# A minibinder for a Meloidogyne ubiquitin-like domain

An isoleucine in a loop at the edge of a β-sheet is the landmark of this site, on a ubiquitin-like domain-containing protein from the root-knot nematode Meloidogyne. Beside it lies a hydrophobic patch bordered by basic residues. The binder is a 76-residue helical miniprotein. All complexes here are models, and every binding outcome is a prediction drawn from them rather than a measurement.

Target sequence: MPTIELRTITQQSFELEVENSETILQLKQKIAENKGGKDFPVDGQKLIYNGKVLEDNKTIGEVNVAAGKFIVVMVVKKAAPKASVTEATTTSEEKKIYYSRSKKRGDTNK

Starting binder: SNPDAVTEAEADEVMRLFYEYIKDLILEEGLSKREGRKLFRRALKLNMETAKPGKENLMKAYDKYARKIEKLPGKD

Computed backbone of the complex, before any changes:
Amino acid sequence: MPTIELRTITQQSFELEVENSETILQLKQKIAENKGGKDFPVDGQKLIYNGKVLEDNKTIGEVNVAAGKFIVVMVVKKAAPKASVTEATTTSEEKKIYYSRSKKRGDTNK
Amino acid sequence: SNPDAVTEAEADEVMRLFYEYIKDLILEEGLSKREGRKLFRRALKLNMETAKPGKENLMKAYDKYARKIEKLPGKD
Repeated sequence: MPTIELRTITQQSFELEVENSETILQLKQKIAENKGGKDFPVDGQKLIYNGKVLEDNKTIGEVNVAAGKFIVVMVVKKAAPKASVTEATTTSEEKKIYYSRSKKRGDTNK
Repeated sequence: SNPDAVTEAEADEVMRLFYEYIKDLILEEGLSKREGRKLFRRALKLNMETAKPGKENLMKAYDKYARKIEKLPGKD
């Protein structure tokens, strides 16, 4: 099972076990489970590799992190609920959160 | 063309995200601009370690946003 190293600009480094078929969104969920969703909320995470921000729908296999390399993690703040946009639909932002529910808690021991 | 190379737009997005993160720390969390510049240089270094061709686009974006950090209100 592949292991991905993640690093932050605050000199944190940690590793997570993943599968190549998992998406970046699923990796964000694993990060939130491992490091805490308050500090690493899924919807605020940006993952960066090869100088590029990784899109949620890519798989880890598509990103193809080279041996000995790492993904950079950062968290951005969202402005007040801008569901604001013209649509006025929250676009189920909450619903997406429900849908992605962290029930895949990954039982890693720590 | 080299599909693995980091484009100007991609590099700008990455360095902009780090700039905005650091700006928030300076403006909202009391980080000094000196510490912010240090973190921003670290962000560049991390991204340069994994980037393939096109690294100069990261440097270009870094220089642009580093100047924006200098112009932020706050203590040095």

Binder helices 1 and 2 meet around that isoleucine, target I9, and binder F18 rests against target I9, I48, V72 and M74. Each step edits the parent sequence, meaning the best design so far, and is compared with it. Edits always refer to the binder.

## Helix 1 and the turn at target G51

Step 1 is V6L/E13Y/L17F. Binder V6 lies against target G51, E13 against target V53, and L17 against target K46 and M74. The modelled interaction gets much weaker, and the edits are dropped. All three side chains keep their partners, while L6 adds target K52 and F17 adds target V53. The extra bulk may keep the helix from seating well, though no single edit can be blamed.

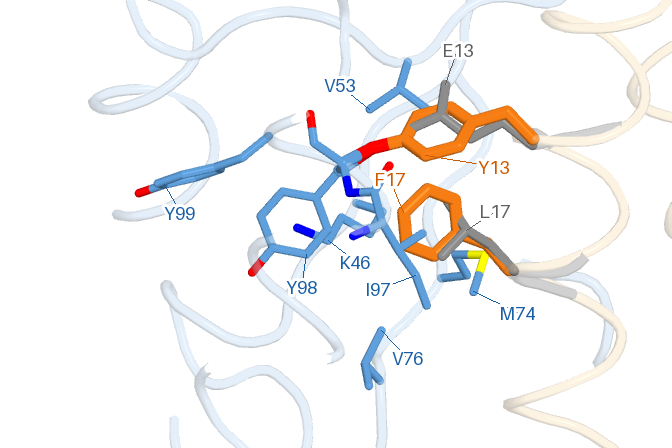
L17F and E13Y near target K46, V53 and M74, with the old binder overlaid on the new pose; old side chains are gray, new ones orange and target residues blue. Here and below, any dashes link polar atoms that lie close in one sampled model; the discussion ignores those that don't recur across predictions.

Step 2 makes the single edit V14T, at a valine touching target I48 and K52. The variant is predicted to bind better and becomes the parent sequence. T14 keeps target I48, meets target G51 and hydrogen-bonds to its backbone. Binder V6, L17 and L46 also gain contacts. Threonine has nearly the shape of valine, so it probably fills the same space while supplying a partner for the polar backbone of the turn.

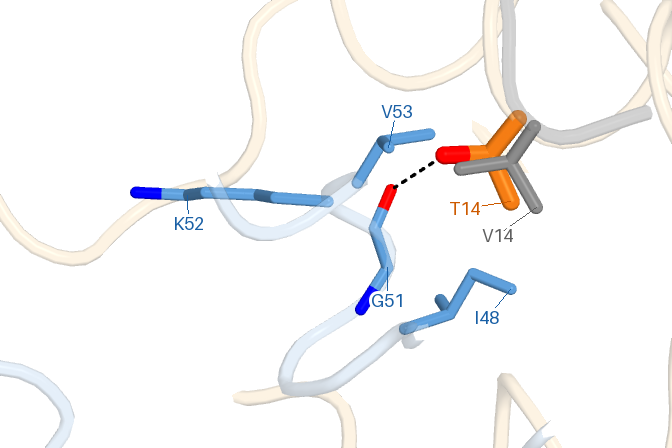
V14T beside target I48, G51, K52 and V53.

## The charged rim

Step 3 combines A5R/E10M/E13L/E49A. Binder A5 only grazes target K52, E10 forms a salt bridge with that lysine, and E13 touches target V53. E49 pairs with target R7 and lies against target F70. The calculation disfavors the set, and the parent sequence stays. Both salt bridges disappear, L13 finds no lasting partner, and R5 remains peripheral. Removing acids and adding an arginine plausibly suits this basic rim poorly.

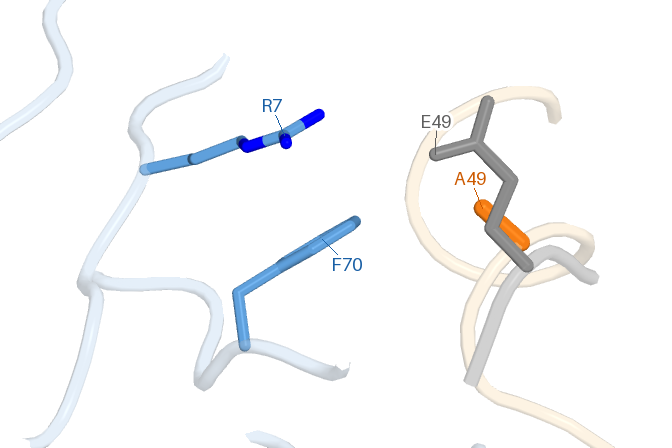
E49A near target R7 and F70.

Step 4 tries E29A, at a glutamate paired with target K77. The modelled interface deteriorates sharply, so E29 is kept. The alanine merely brushes K104 in the target's tail. Losing the charge pair may matter in this parent sequence, but that one contact hardly explains so large a change.

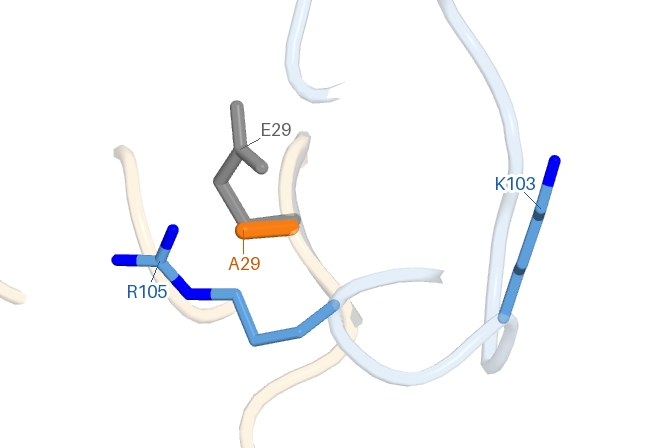
E29A with target K103 and R105, the old binder overlaid on the new pose.

## Helix 1 along the strand at target M74

Step 5 brings E13R/Y21E/K52E/P53G. Binder E13 touches target V53, and Y21 lies on target I9 and M74. The binder's K52 contacts target N50, including a backbone hydrogen bond, while P53 has no regular partner. The combination is computed to be favorable, and all four edits are carried forward.

E21 now lies along target M74 and V76, and E52 preserves the contacts with target N50. R13 has no persistent contact in this model, and G53 just skims target N50. The new acids may complement the target's nearby lysines, but their contributions cannot be separated from the rest.

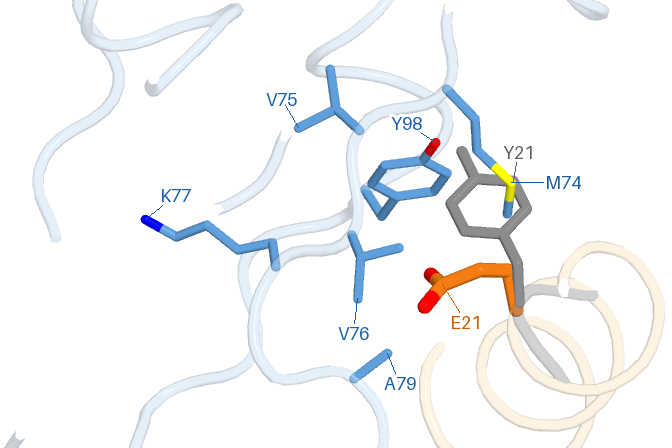
Y21E near target M74, V75, V76 and K77, the old binder overlaid on the new pose.

Step 6 introduces L17V/D24S/L25R. In this parent sequence, binder L17 touches target K46, D24 makes no consistent contact, and L25 rests on Y98 and Y99 of the target's tail. The modelled interaction gets stronger, making this the new parent sequence.

V17 reaches both target K46 and M74. S24 lightly touches target K77, and R25 gives up the tail to graze target M74 and V75. Binder E21 gains a hydrogen bond to the backbone of target K77. A smaller residue at 17 may let the helix settle against the strand, which would fit step 1, although neither step isolates that position.

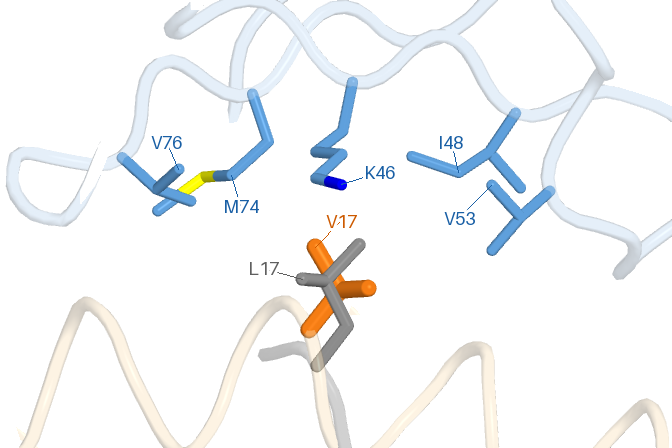
L17V among target K46, I48, V53, M74 and V76.

## Around target K77 and K52

Step 7 is S24L, at the serine that skims target K77. Predicted binding is essentially unchanged, and serine stays. Leucine lies against the lysine, while binder E10 loses its salt bridge with target K52. The two changes may offset each other, or both may be minor.

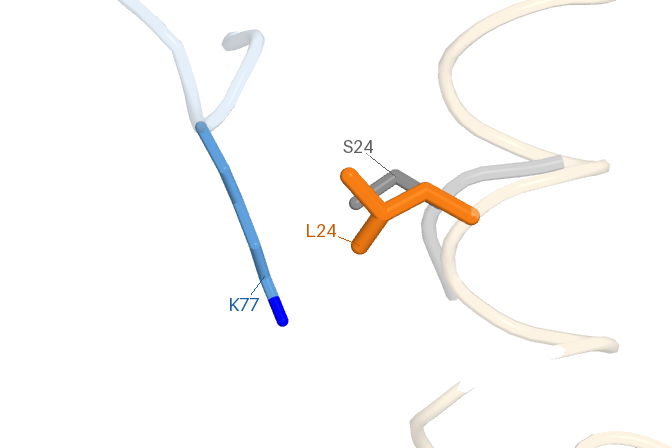
S24L next to target K77.

Step 8 uses E10D to shorten the acid paired with target K52. The calculation shows no clear preference, so E10 remains. Aspartate still touches the lysine but forms no salt bridge. That particular bridge therefore seems dispensable, at least when the negative charge stays nearby.

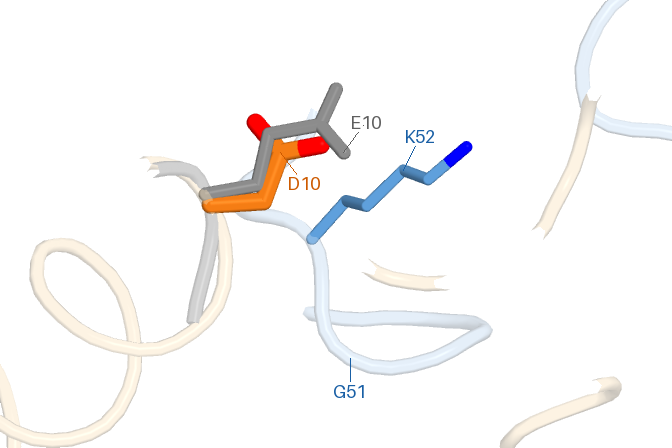
E10D beside target G51 and K52.

## Both helices around target I9 and I48

Step 9 makes R13W/L39Y/L46W/E49Q. Binder R13 now touches target V53, L39 touches target I9, and L46 sits among target I9, F70 and V72. E49 holds its salt bridge with target R7. This variant is predicted to bind far worse and is set aside.

W13 stays on target V53, Y39 adds target T10, and W46 spreads onto target R7, T8 and Q11. However, Q49 loses both the salt bridge and target F70, binder T50 also leaves that phenylalanine, and binder E21 loses target V76 and K77. The large rings may gain local contacts at the expense of the overall fit.

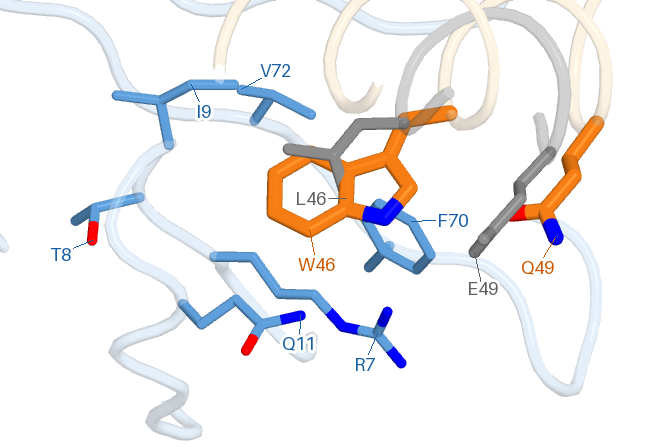
L46W and E49Q near target R7, I9, Q11, F70 and V72.

Step 10 tests A11G/T14A/E21L. Binder A11 is in faint contact with target G51, and T14 bonds to the backbone of that glycine. E21 lies on target M74 and V76 and bonds to the backbone of target K77. The modelled interaction becomes much weaker, and the parent sequence is retained.

G11 and A14 make only glancing contacts, and L21 keeps just target M74. Binder E29 also loses its salt bridge, and R42 leaves target I9. Removing both backbone hydrogen bonds is a likely cause, and glycine may loosen the helix as well.

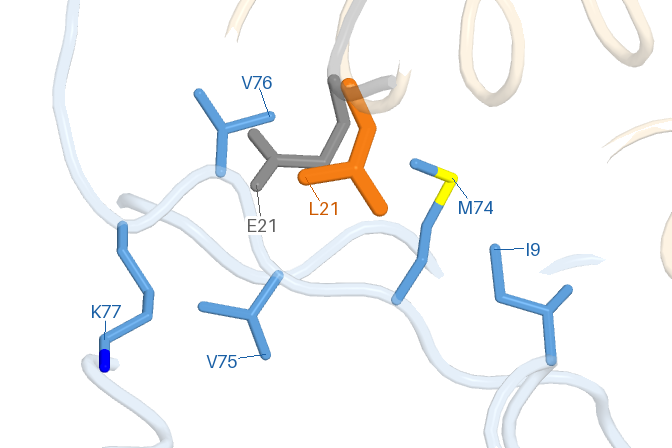
E21L near target I9, M74, V76 and K77.

## The acidic end of helix 1 and the face of helix 2

Step 11 is E28F, at another glutamate paired with target K77. The modelled interface neither improves nor deteriorates appreciably, and the edit is not kept. Phenylalanine finds no stable partner. Neighboring binder E29 also pairs with that lysine and may cover the loss.

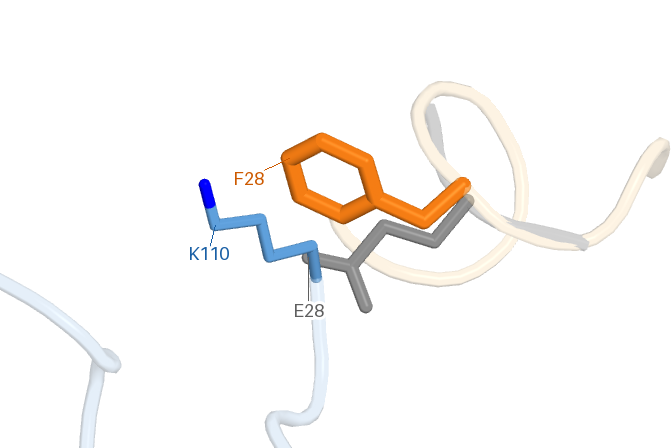
E28F with target K110, the old binder overlaid on the new pose.

Step 12 combines R13D/E28R/R42K/L46I. Binder R13 touches target V53, E28 pairs with target K77, R42 lies across target I9 and Q11, and L46 contacts target I9, F70 and V72. The set is computed to be unfavorable and is discarded.

D13, R28 and K42 only graze their partners, whereas I46 keeps the leucine's contacts and adds target R7. Thinner coverage of target I9 and V53 could contribute, as could placing a positive charge beside target K77.

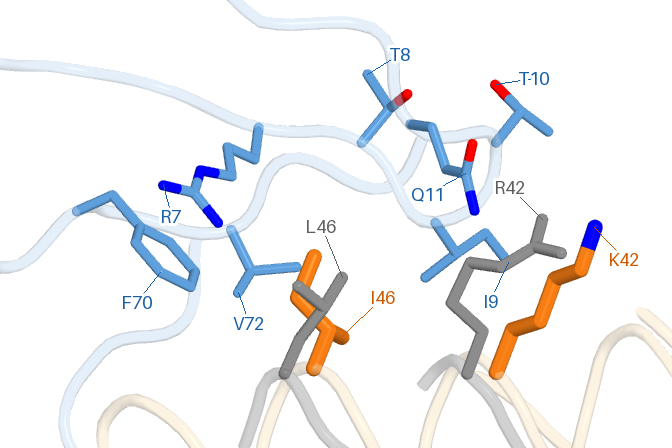
L46I and R42K around target R7, I9, Q11, F70 and V72.

Step 13 tries E10D/E29G/E52Q. Binder E10 and E29 pair with target K52 and K77 respectively, and E52 contacts target N50. The variant is predicted to bind about as well as the parent sequence, which stays in place.

Both salt bridges go, but Q52 keeps the backbone hydrogen bond, and binder V6 gains target N50. The contrast with step 4 suggests that the need for E29 depends on context. Here binder E21 and E28 are available to hold target K77.

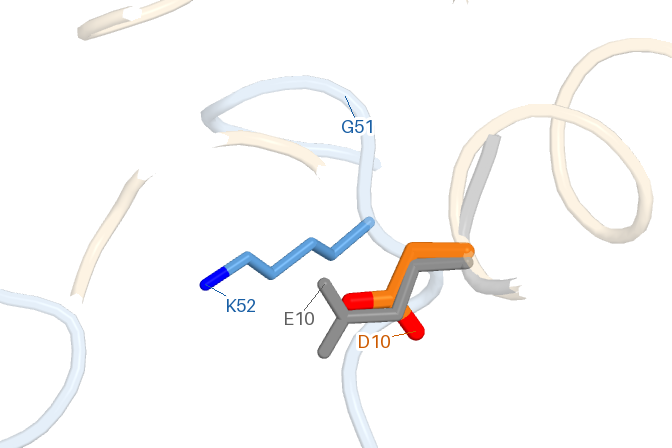
E10D near target G51 and K52.

## The hydrophobic patch and its margins

Step 14 makes N47A, at an asparagine only lightly touching target I48 and G51. The calculation strongly disfavors it, so N47 is retained. Alanine still grazes target G51, but distant contacts change: binder E21 loses target V76 and K77, and binder E49 loses its salt bridge with target R7. N47 may help position the helices, since its direct contacts do not explain the effect.

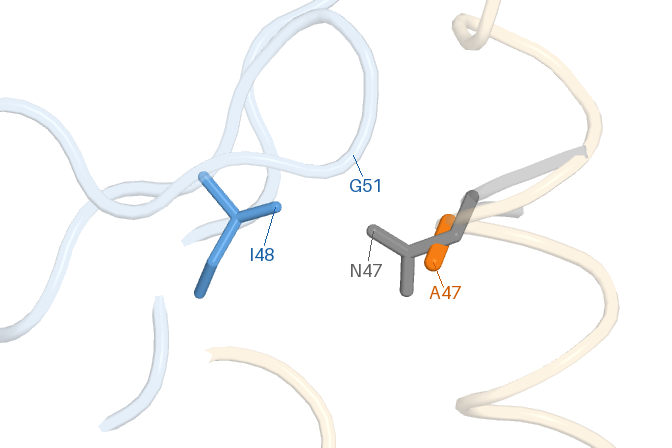
N47A beside target I48 and G51.

Step 15 introduces E10Y/R13H/R25F/R42W. Binder E10 pairs with target K52, R13 touches target V53, R25 skims target M74 and V75, and R42 covers target I9 and Q11. Predicted binding is far worse, and none of the edits is kept. The model cannot place this binder reliably, so no new contacts can be read. Replacing flexible charged side chains with rings may disrupt the fit, but the cause is unresolved.

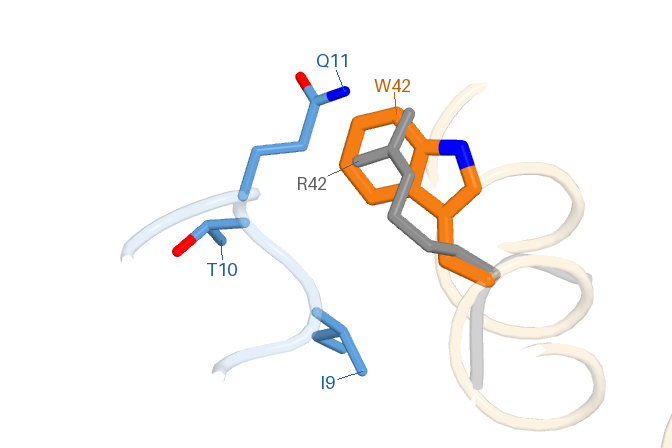
R42W near target I9, T10 and Q11, with the variant overlaid on the earlier design's pose.

Step 16 is A11H/F18Y/E28Y/E52Q. Binder A11 brushes target G51, F18 sits on target I9, I48, V72 and M74, E28 pairs with target K77, and E52 contacts target N50. The modelled interface deteriorates greatly, and the parent sequence stands.

Y18 and Q52 keep their partners, H11 still brushes target G51, and Y28 shifts to target K78. Binder D4 loses its backbone hydrogen bonds to target N50 and K52, and binder T50 loses its bond to target N50. Because E52Q and a ring at 28 were tolerated earlier, suspicion falls on a hydroxyl buried at 18 or crowding at 11, though neither is isolated.

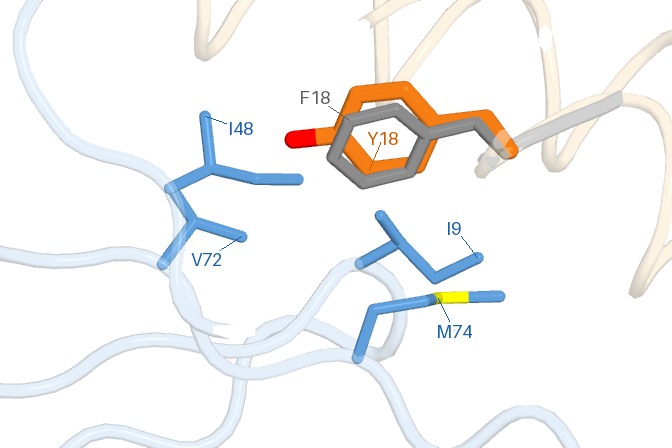
F18Y against target I9, I48, V72 and M74.

## What the target asks of a binder

The best design comes from step 6 and carries E13R/V14T/L17V/Y21E/D24S/L25R/K52E/P53G. Its modelled interface is confident, and it is predicted to bind far better than the starting binder.

Final binder: SNPDAVTEAEADRTMRVFYEEIKSRILEEGLSKREGRKLFRRALKLNMETAEGGKENLMKAYDKYARKIEKLPGKD

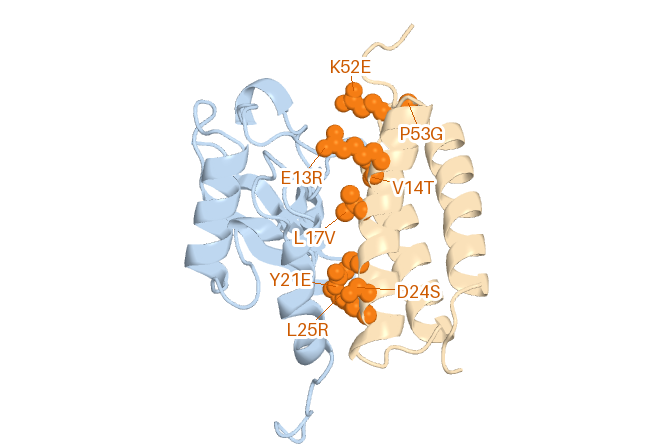
The final complex, with the target pale blue, the binder pale orange and side chains that differ from the start shown as orange spheres.

The predictions favor a hydrophobic center of moderate bulk. Binder F18, L39 and L46 cover target I9 and the neighboring patch, with V17 against target M74 and the long R42 side chain across target I9 and Q11.

Around that center, they favor polar groups that reach the target's backbone. Threonine at binder position 14, bonding to target G51, is the only improvement isolated by a single edit. Binder E21 bonds to target K77, while D4, T50 and E52 hold the turn at target N50. Asparagine is preferred to alanine at binder position 47 despite its faint contacts.

Acids appear to suit the basic rim, with binder E49 facing target R7 and E28 and E29 facing target K77. The salt bridges from 10, 28 and 29 can each be spared in some settings, though removing E29 is costly in an earlier design. The calculations argue against introducing several large rings together or stripping out the backbone hydrogen bonds, and additional contacts alone do not signal better predicted binding.